Antibody Fv designs against a BolA-like protein

The antibody Fv covered a largely helical surface of a BolA-like protein, where charged and hydrophobic side chains lay among adjoining loops and strands. All structures and outcomes were computed, so statements about binding describe the quality of a predicted interface and were never tested by experiment.

Target sequence: MDALTADYLHKVIAERLEANLVQVQDMSGGCGLAFAVIIVSPIFQGKNKLMRHRLVNNALKQEMNSIHAFTQKVFTPEEWELQKVNYEN

Starting Fv: VH: EVQLVQSGAEVKKPGASVKVSCKASGYTFTSYFSHWVRQAPGQGLEWMGRIRPFIGDTNYAQKFQGRVTMTRDTSISTAYMELSRLRSDDTAVYYCARFGGDYWGQGTLVTVSS VL: QSVLTQPPSVSEAPRQRVTISCSGSSSNIGLDGVHWYQQLPGKAPKLLIYYDDFRAAGVSDRFSGSKSGTSASLAISGLQSEDEADYYCAARDTITGHRVFGGGTKLTVL

A model of the two together, with the target as the first chain:
């Protein structure tokens, strides 16, 4: 089976969630089994954290079949402007 | 307060190109996708493509692949759409829109006639 | 020809309720959030509903959205003459990443 890559996930997350910022790290040493993501998108407006995580998981439903561990931190653009010093250079 | 202001109407001959601008204000331009949608007279909305201004990557509808180029200039918060090899059936109002269309430009009529 | 199918027109009396349907597939409506737009004659489209059932800022609670499987609906209650417009649904095709619009529905308030 073809392994998922961070680049592939970056692309589909950005497109499916209209995310202006996506950070994807393969936590399995390149094996495509575990990922940590940061997602910034207006799609999260009006949704609590549980609903936001479900939204991401539904959008990635097919890819989730191949992922053993998935950690996500999700923000609206407005939230990100307040938080970004904690997560980026 | 959020505004998308587009360049003025254009009249073009078949075979020419047109470049429409969309200047954004009232928000952080790089935080939102910019979309281009056109509407021929009496017809429905047709998605042409989008650009993510943060890094400049694009995704174009297959119908326009090879004829459309979307760019942006983040220093002036402006998105651009260029359509080449124009035909009479490219006559339409061209809109820019932010994200899922929470804000739209006023539209730019492009008329292609010989 | 539209990937998302809407009735070409609907009509209903003032103060009544109307629904506008939008049928798609598992690769668009079934996975992506459905947006609804109102377009008054000669105007740019205006967002009413985003991601199935969230109302855009400033939009009356007479407008509501819902989704079941591969179909979505826009409901407008308490119809007013100002509601006469074209209405479009939209969703993203997850295979291509492309946004697709429905063909539009003309609403007449009789």
């Amino acid at each position: 089976m073809d392994a998922l890559t961070a680049d592939y996930l970056h692309k589909v997350i950005a497109e499916r969630l209209e995310a202006n910022l996506v950070q994807v790290q393969d936590m399995s040493g390149g094996c495509g089994l575990a990922f940590a993501v940061i997602i910034v998108s207006p799609i999260f407006q009006g949704k609590n954290k549980l609903m936001r995580h479900r939204l991401v998981n539904n959008a990635l439903k097919q890819e989730m079949n191949s992922i053993h561990a998935f950690t996500q931190k999700v923000f609206t653009p407005e939230e990100w402007e307040l938080q970004k010093v904690n997560y980026e250079n | 307060e959020v505004q998308l202001v587009q360049s003025g109407a254009e009249v073009k001959k078949p075979g020419a190109s047109v470049k429409v601008s969309c200047k954004a204000s009232g928000y952080t331009f790089t935080s939102y996708f910019s979309h281009w949608v056109r509407q021929a007279p009496g017809q429905g909305l047709e998605w042409m493509g989008r650009i993510r201004p943060f890094i400049g990557d694009t995704n174009y509808a297959q119908k326009f692949q090879g004829r459309v180029t979307m760019t942006r200039d983040t220093s002036i918060s402006t998105a651009y759409m260029e359509l080449s090899r124009l035909r009479s059936d490219d006559t339409a109002v061209y809109y820019c829109a932010r994200f899922g269309g929470d804000y739209w430009g006023q539209g730019t009529l492009v008329t292609v006639s010989s | 020809q539209s990937v998302l199918t809407q009735p070409p027109s609907v009509s209903e009396a003032p103060r009544q309720r109307v629904t506008i349907s939008c049928s798609g597939s598992s690769s668009n409506i079934g996975l992506d959030g459905v947006h609804w737009y109102q377009q008054l004659p000669g105007k740019a489209p205006k967002l009413l509903i985003y991601y199935d059932d969230f109302r855009a800022a400033g939009v009356s609670d007479r407008f509501s959205g819902s989704k079941s499987g591969t179909s979505a609906s826009l409901a407008i209650s308490g119809l007013q003459s100002e509601d006469e417009a074209d209405y479009y649904c939209a969703a993203r095709d997850t295979i291509t990443g492309h946004r697709v619009f429905g063909g539009g529905t003309k609403l007449t308030v009789l």

Residues were numbered sequentially along each chain, not by an antibody scheme.

The first design combined heavy-chain G100S + light-chain F54L + light-chain R99G. Originally, G100 grazed target E18, F54 lay against target K47, and R99 formed a salt bridge with E18. Predicted affinity increased, and this design became the running best. S100 and L54 only brushed their partners, and G99 made no lasting contact, leaving the gain unexplained. Target E18 still had a charged partner in light-chain R92.

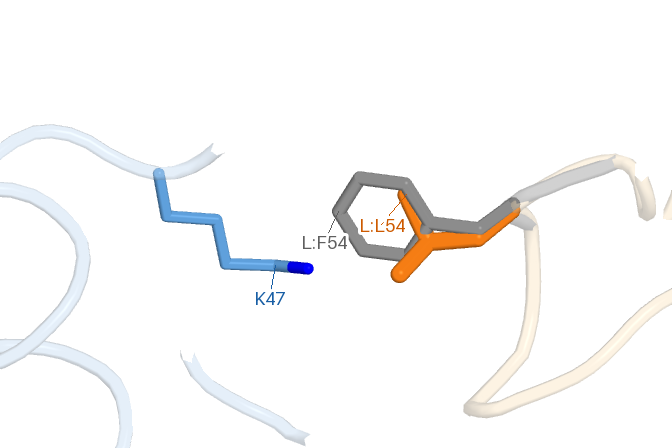
Light-chain F54L near target K47, with the old binder laid onto the new pose (old side chain gray, new orange, target blue). These views use one predicted model apiece and draw its polar contacts as dashes; the text follows the consensus of the predictions, so the two can differ.

The next design carried heavy-chain F99G + light-chain L31S + light-chain R92F. F99 had rested on target E18, P42 and I43, L31 on target Q62, and R92 had engaged target E15 and E18. Computed binding went down sharply. No reliable pose emerged, plausibly because both aromatic packing and the remaining salt bridge to E18 were removed.

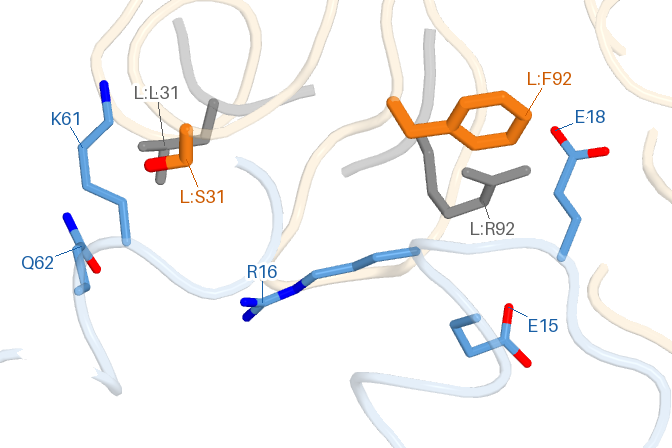
Light-chain R92F + L31S with target E15, R16, E18 and Q62.

Heavy-chain S31D alone replaced a CDR-H1 serine lying against target P77. Predicted affinity increased, and the edit was carried forward. D31 kept that contact, while light-chain Y50 gained a hydrogen bond to target K47, suggesting a subtle change in how the Fv sat.

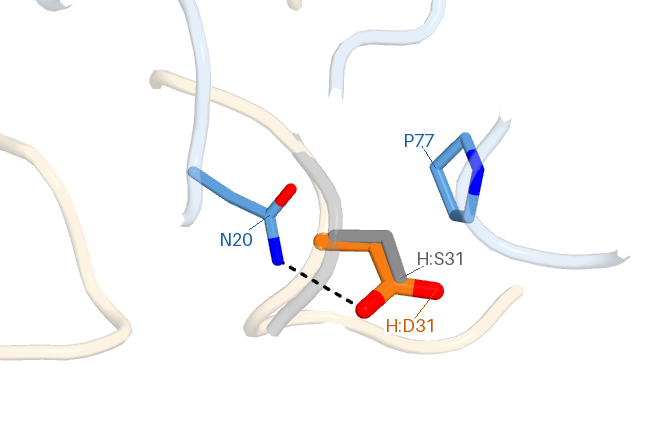
Heavy-chain S31D beside target N20 and P77.

Light-chain R92M replaced the CDR-L3 arginine that formed a salt bridge with target E18 and hydrogen-bonded to the backbone of target E15 and R16. The edit was predicted to be very harmful. Methionine lay against E15 and R16 but could not replace those polar bonds, which probably left the charge of E18 poorly compensated.

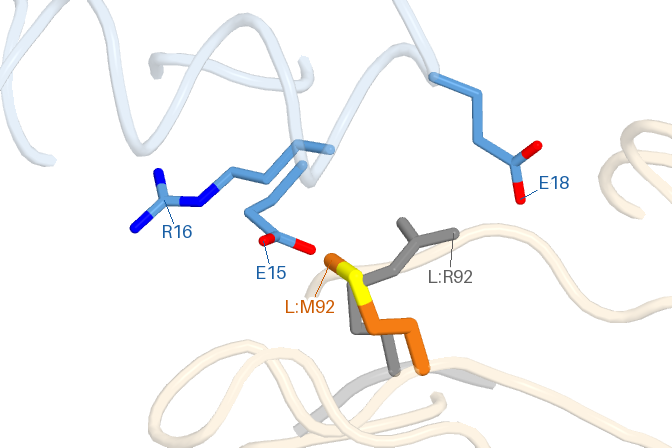
Light-chain R92M with target E15, R16 and E18.

Light-chain D32L + R92M + G99R changed the same arginine, an aspartate that grazed target R16, and a glycine without stable contacts. Computed binding went up, making this the running best. L32 packed against target R16 and A59, and M92 against target E15 and R16. The restored R99 formed salt bridges with target E15 and E18 and bonded to the E15 backbone. It apparently took over the role of R92, making methionine acceptable, although its contribution was not separated from that of L32.

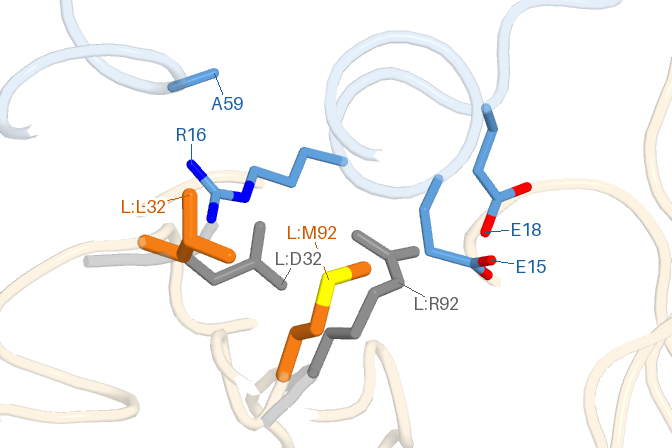
Light-chain D32L + R92M with target E15, R16, E18 and A59.

Heavy-chain F33Q + heavy-chain F54I + light-chain L31S altered the ring on target E18, the ring on target N20 and L21, and the leucine on target Q62. Predicted affinity decreased greatly. The Fv could not be placed with confidence, perhaps because too much nonpolar surface was lost.

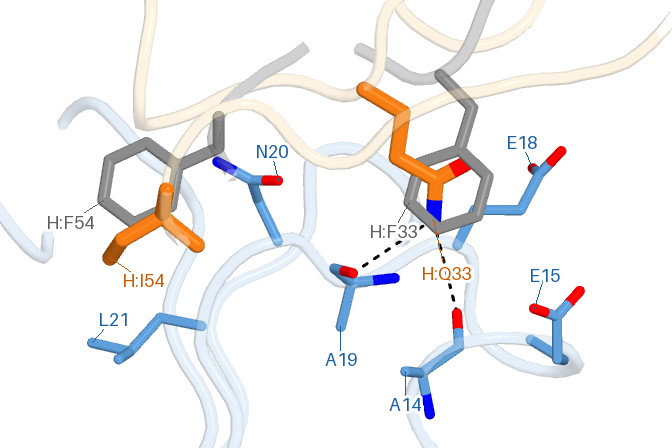
Heavy-chain F33Q + F54I near target E18, N20 and L21.

Another design joined heavy-chain F33M + heavy-chain F99G + light-chain L31S. Both phenylalanines had touched target E18, with F99 also covering target P42 and I43, while L31 met target Q62. The set was expected to reduce affinity strongly. M33 still reached E18, but G99 hardly did, S31 lost Q62, and heavy-chain H35 stopped packing against E18. The enclosure around that glutamate had probably loosened.

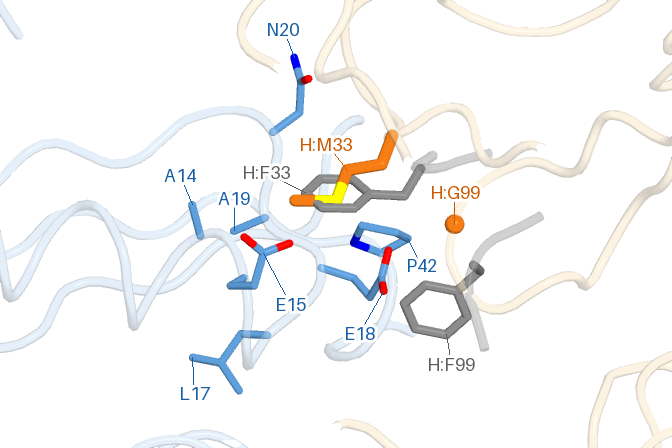
Heavy-chain F33M + F99G around target E18 and P42.

Light-chain T94V changed a CDR-L3 residue whose backbone hydrogen-bonded to target R16. The edit was predicted to be harmless but offered no clear gain, so it was not kept. Valine preserved the bond, consistent with a similarly sized side chain at a contact that did not need the threonine hydroxyl.

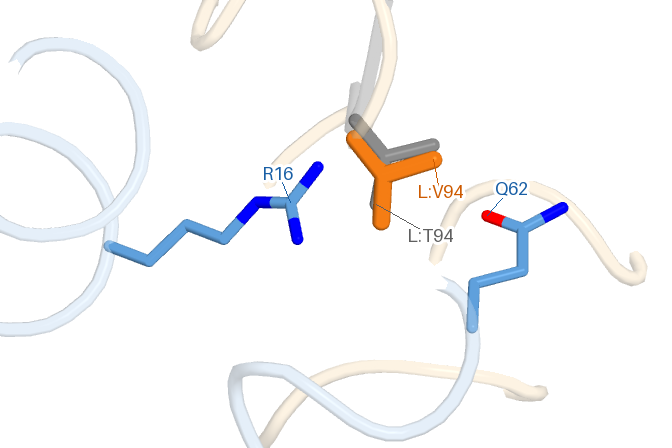
Light-chain T94V with target R16 and Q62.

Heavy-chain Y32V + heavy-chain R52L + light-chain T94W replaced residues contacting target P42, N20 and R16, respectively. Computed binding went down steeply. Without a dependable pose, the loss of heavy-chain packing could not be distinguished from possible crowding by tryptophan.

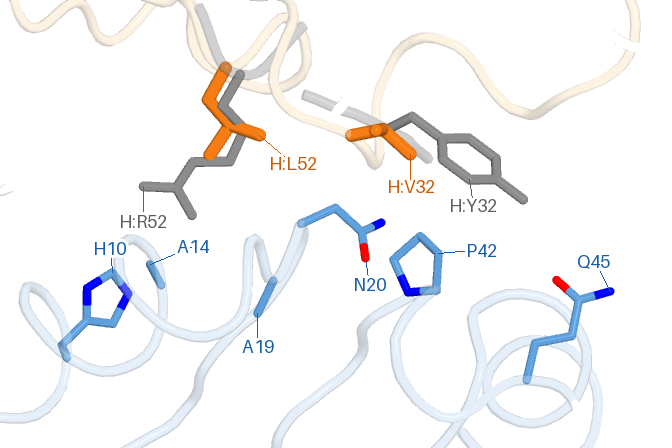
Heavy-chain Y32V + R52L near target N20 and P42, with the variant laid onto the earlier design's pose.

In heavy-chain F33N + heavy-chain F99K + light-chain T94D, the rings flanking target E18 changed along with the threonine bonded to target R16. Predicted affinity decreased markedly, and the binding orientation became uncertain. Lysine might seem suited to a nearby glutamate, but it was probably a poor substitute for a ring that also covered hydrophobic target P42 and I43.

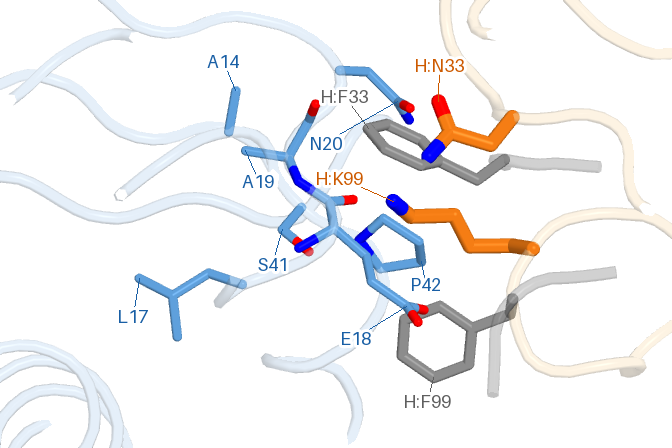
Heavy-chain F33N + F99K with target E18, N20 and P42.

Heavy-chain F33M + light-chain L32I + light-chain Y51S came next. F33 had touched target E18, and L32 target R16 and A59. Y51, in CDR-L2, had bonded to the R16 backbone and lain against target I43 and L55. The combination was predicted to be highly harmful. M33 retained E18 and reached target A14, but I32 lost A59, and S51 lost the hydrogen bond and most of the packing. Heavy-chain D31 also came close to target E81, so repulsion may have compounded the thinner light-chain contact.

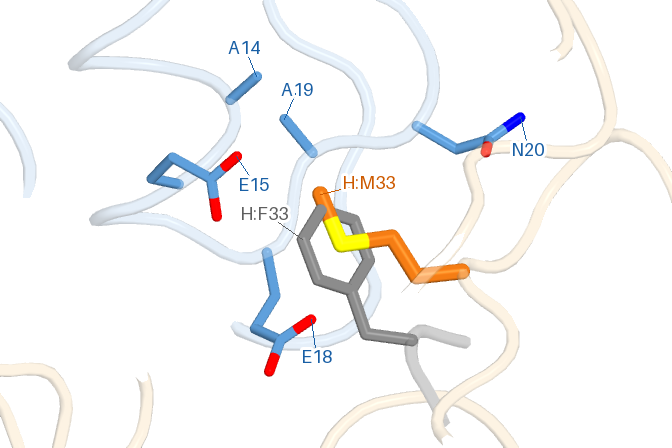
Heavy-chain F33M near target A14 and E18.

Heavy-chain F33T + R52I + F99P exchanged the rings around target E18 and the arginine against target N20. Computed binding went far down, and no trustworthy pose was found. The shorter side chains probably could not fill the same space, and proline may have distorted CDR-H3.

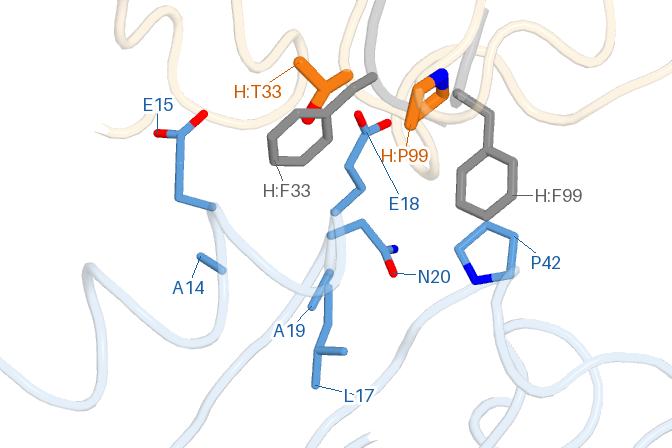
Heavy-chain F33T + F99P near target E18 and P42, with the variant laid onto the earlier design's pose.

Light-chain L31Q + D53W + R99K replaced the leucine on target Q62, an aspartate without a steady partner, and the arginine bridging target E15 and E18. The design was expected to reduce affinity. Q31 made only glancing contacts, W53 reached target M51, and K99 held no lasting contact. The added packing apparently did not make up for the lost salt bridges.

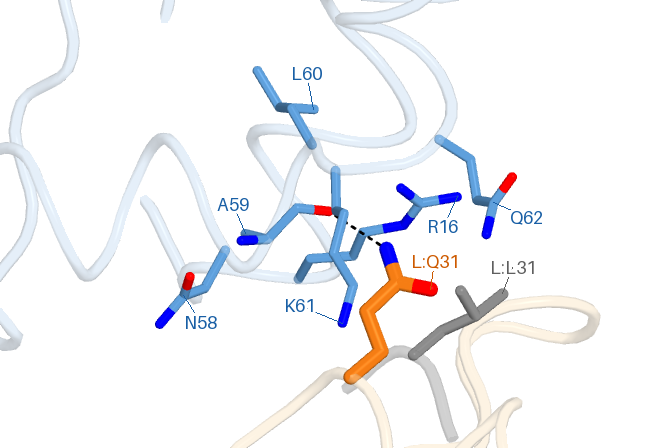
Light-chain L31Q among target R16, N58, A59, K61 and Q62.

Heavy-chain F33K + H35K + F54Y altered the ring against target E18, the histidine hydrogen-bonded to it, and the ring on target N20 and L21. Predicted affinity decreased severely. No convincing complex was modelled, which hinted that extra positive charge near E18 could not replace a close fit.

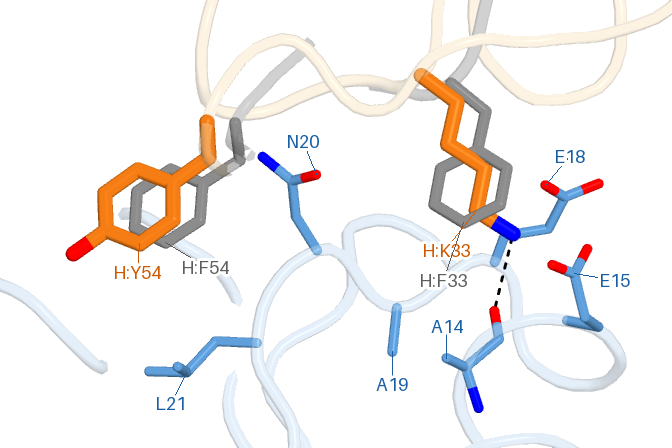
Heavy-chain F33K + F54Y with target E18, N20 and L21.

Heavy-chain F54W alone enlarged the CDR-H2 ring resting on target N20 and L21. Computed binding went down substantially. Tryptophan merely skimmed N20 and lost L21, and heavy-chain H35 no longer packed against target E18, although heavy-chain D31 gained a hydrogen bond to N20. The larger ring seemed to fit poorly and shift neighboring contacts.

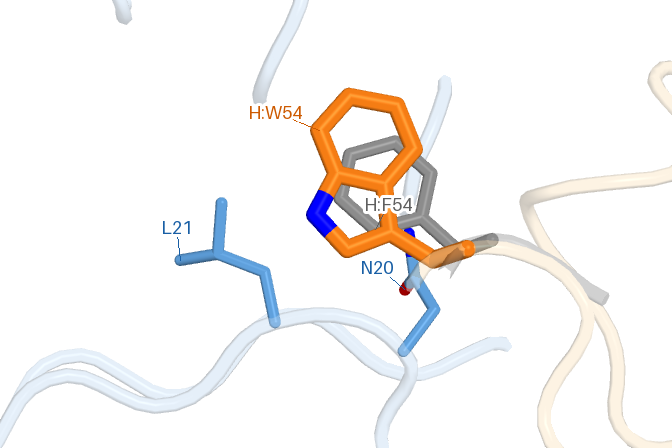
Heavy-chain F54W beside target N20 and L21.

Heavy-chain T30M + heavy-chain D31F + light-chain R99K changed residues that respectively grazed target N20, touched target P77, and bridged target E15 and E18. Predicted affinity decreased. M30 remained marginal, and F31 spread across target N20, P77 and E81, but K99 paired only with E18. Lysine again seemed unable to reproduce the bonding of arginine's broad guanidinium group.

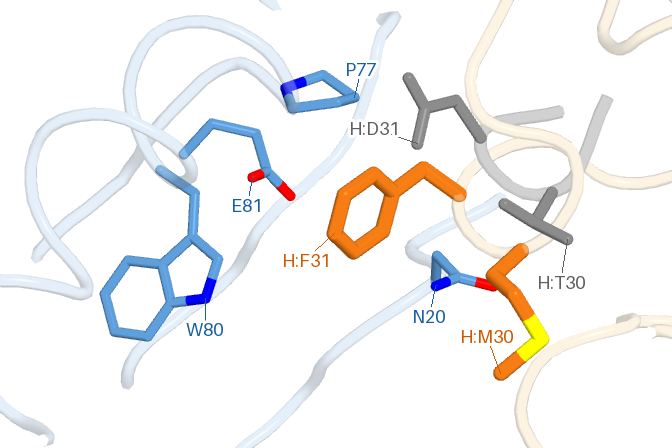
Heavy-chain T30M + D31F with target N20, P77, W80 and E81.

Heavy-chain D31E + light-chain D53L + light-chain G97K involved an aspartate on target P77, another without stable contacts, and a glycine brushing target E15. The edits were expected to reduce affinity greatly. E31 kept P77, while L53 and K97 found no steady partners. Elsewhere, heavy-chain H35 and F54 lost packing against target E18 and L21, respectively, and light-chain T94 lost its bond to target R16. This suggested a wider shift that the edited residues' own contacts did not explain.

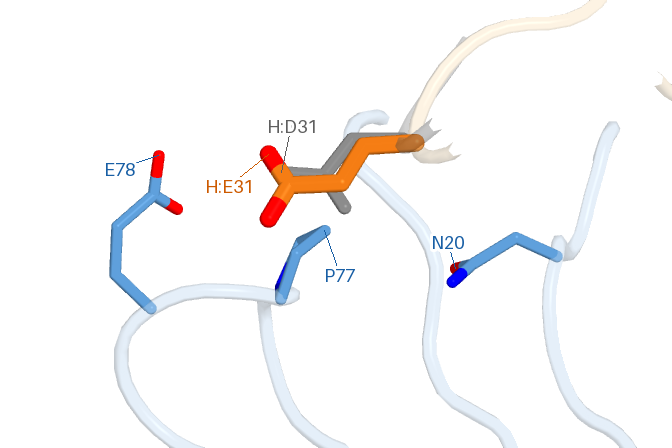
Heavy-chain D31E near target N20, P77 and E78.

The best design overall was the fifth, which carried heavy-chain S31D + G100S and light-chain D32L + F54L + R92M, with light-chain R99 restored. Its interface was modelled with confidence, and its predicted affinity was far above that of the starting Fv.

Final Fv: VH: EVQLVQSGAEVKKPGASVKVSCKASGYTFTDYFSHWVRQAPGQGLEWMGRIRPFIGDTNYAQKFQGRVTMTRDTSISTAYMELSRLRSDDTAVYYCARFSGDYWGQGTLVTVSS VL: QSVLTQPPSVSEAPRQRVTISCSGSSSNIGLLGVHWYQQLPGKAPKLLIYYDDLRAAGVSDRFSGSKSGTSASLAISGLQSEDEADYYCAAMDTITGHRVFGGGTKLTVL

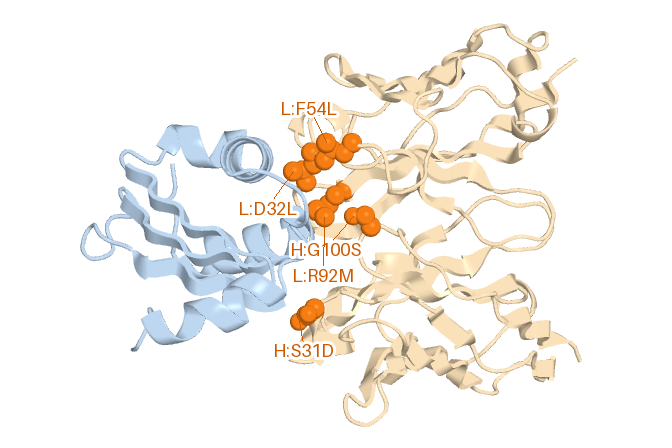
The final complex, with the target pale blue, the binder pale orange, and side chains differing from the start as orange spheres.

Taken together, the predictions favored a binder that surrounded target E15 and E18 with both polar partners and aromatic packing. Heavy-chain R50 and N59 engaged E15, heavy-chain H35 hydrogen-bonded to E18, and heavy-chain F33 and F99 flanked E18, with F99 extending to target P42 and I43. An arginine at light-chain 92 or 99 appeared necessary, and the best arrangement paired R99 with M92. Around this center, the favored residues were heavy-chain D31 by target P77, heavy-chain F54 on target N20 and L21, light-chain L31 and L32 on target Q62 and A59, and light-chain Y51 on target I43 and L55.

The predictions argued against leaving target E18 without an arginine and against enlarging heavy-chain F54 to tryptophan. On the less direct evidence of combined edits, they also disfavored lysine at light-chain 99, serine at light-chain 31 or 51, and nonaromatic replacements for heavy-chain F33 and F99.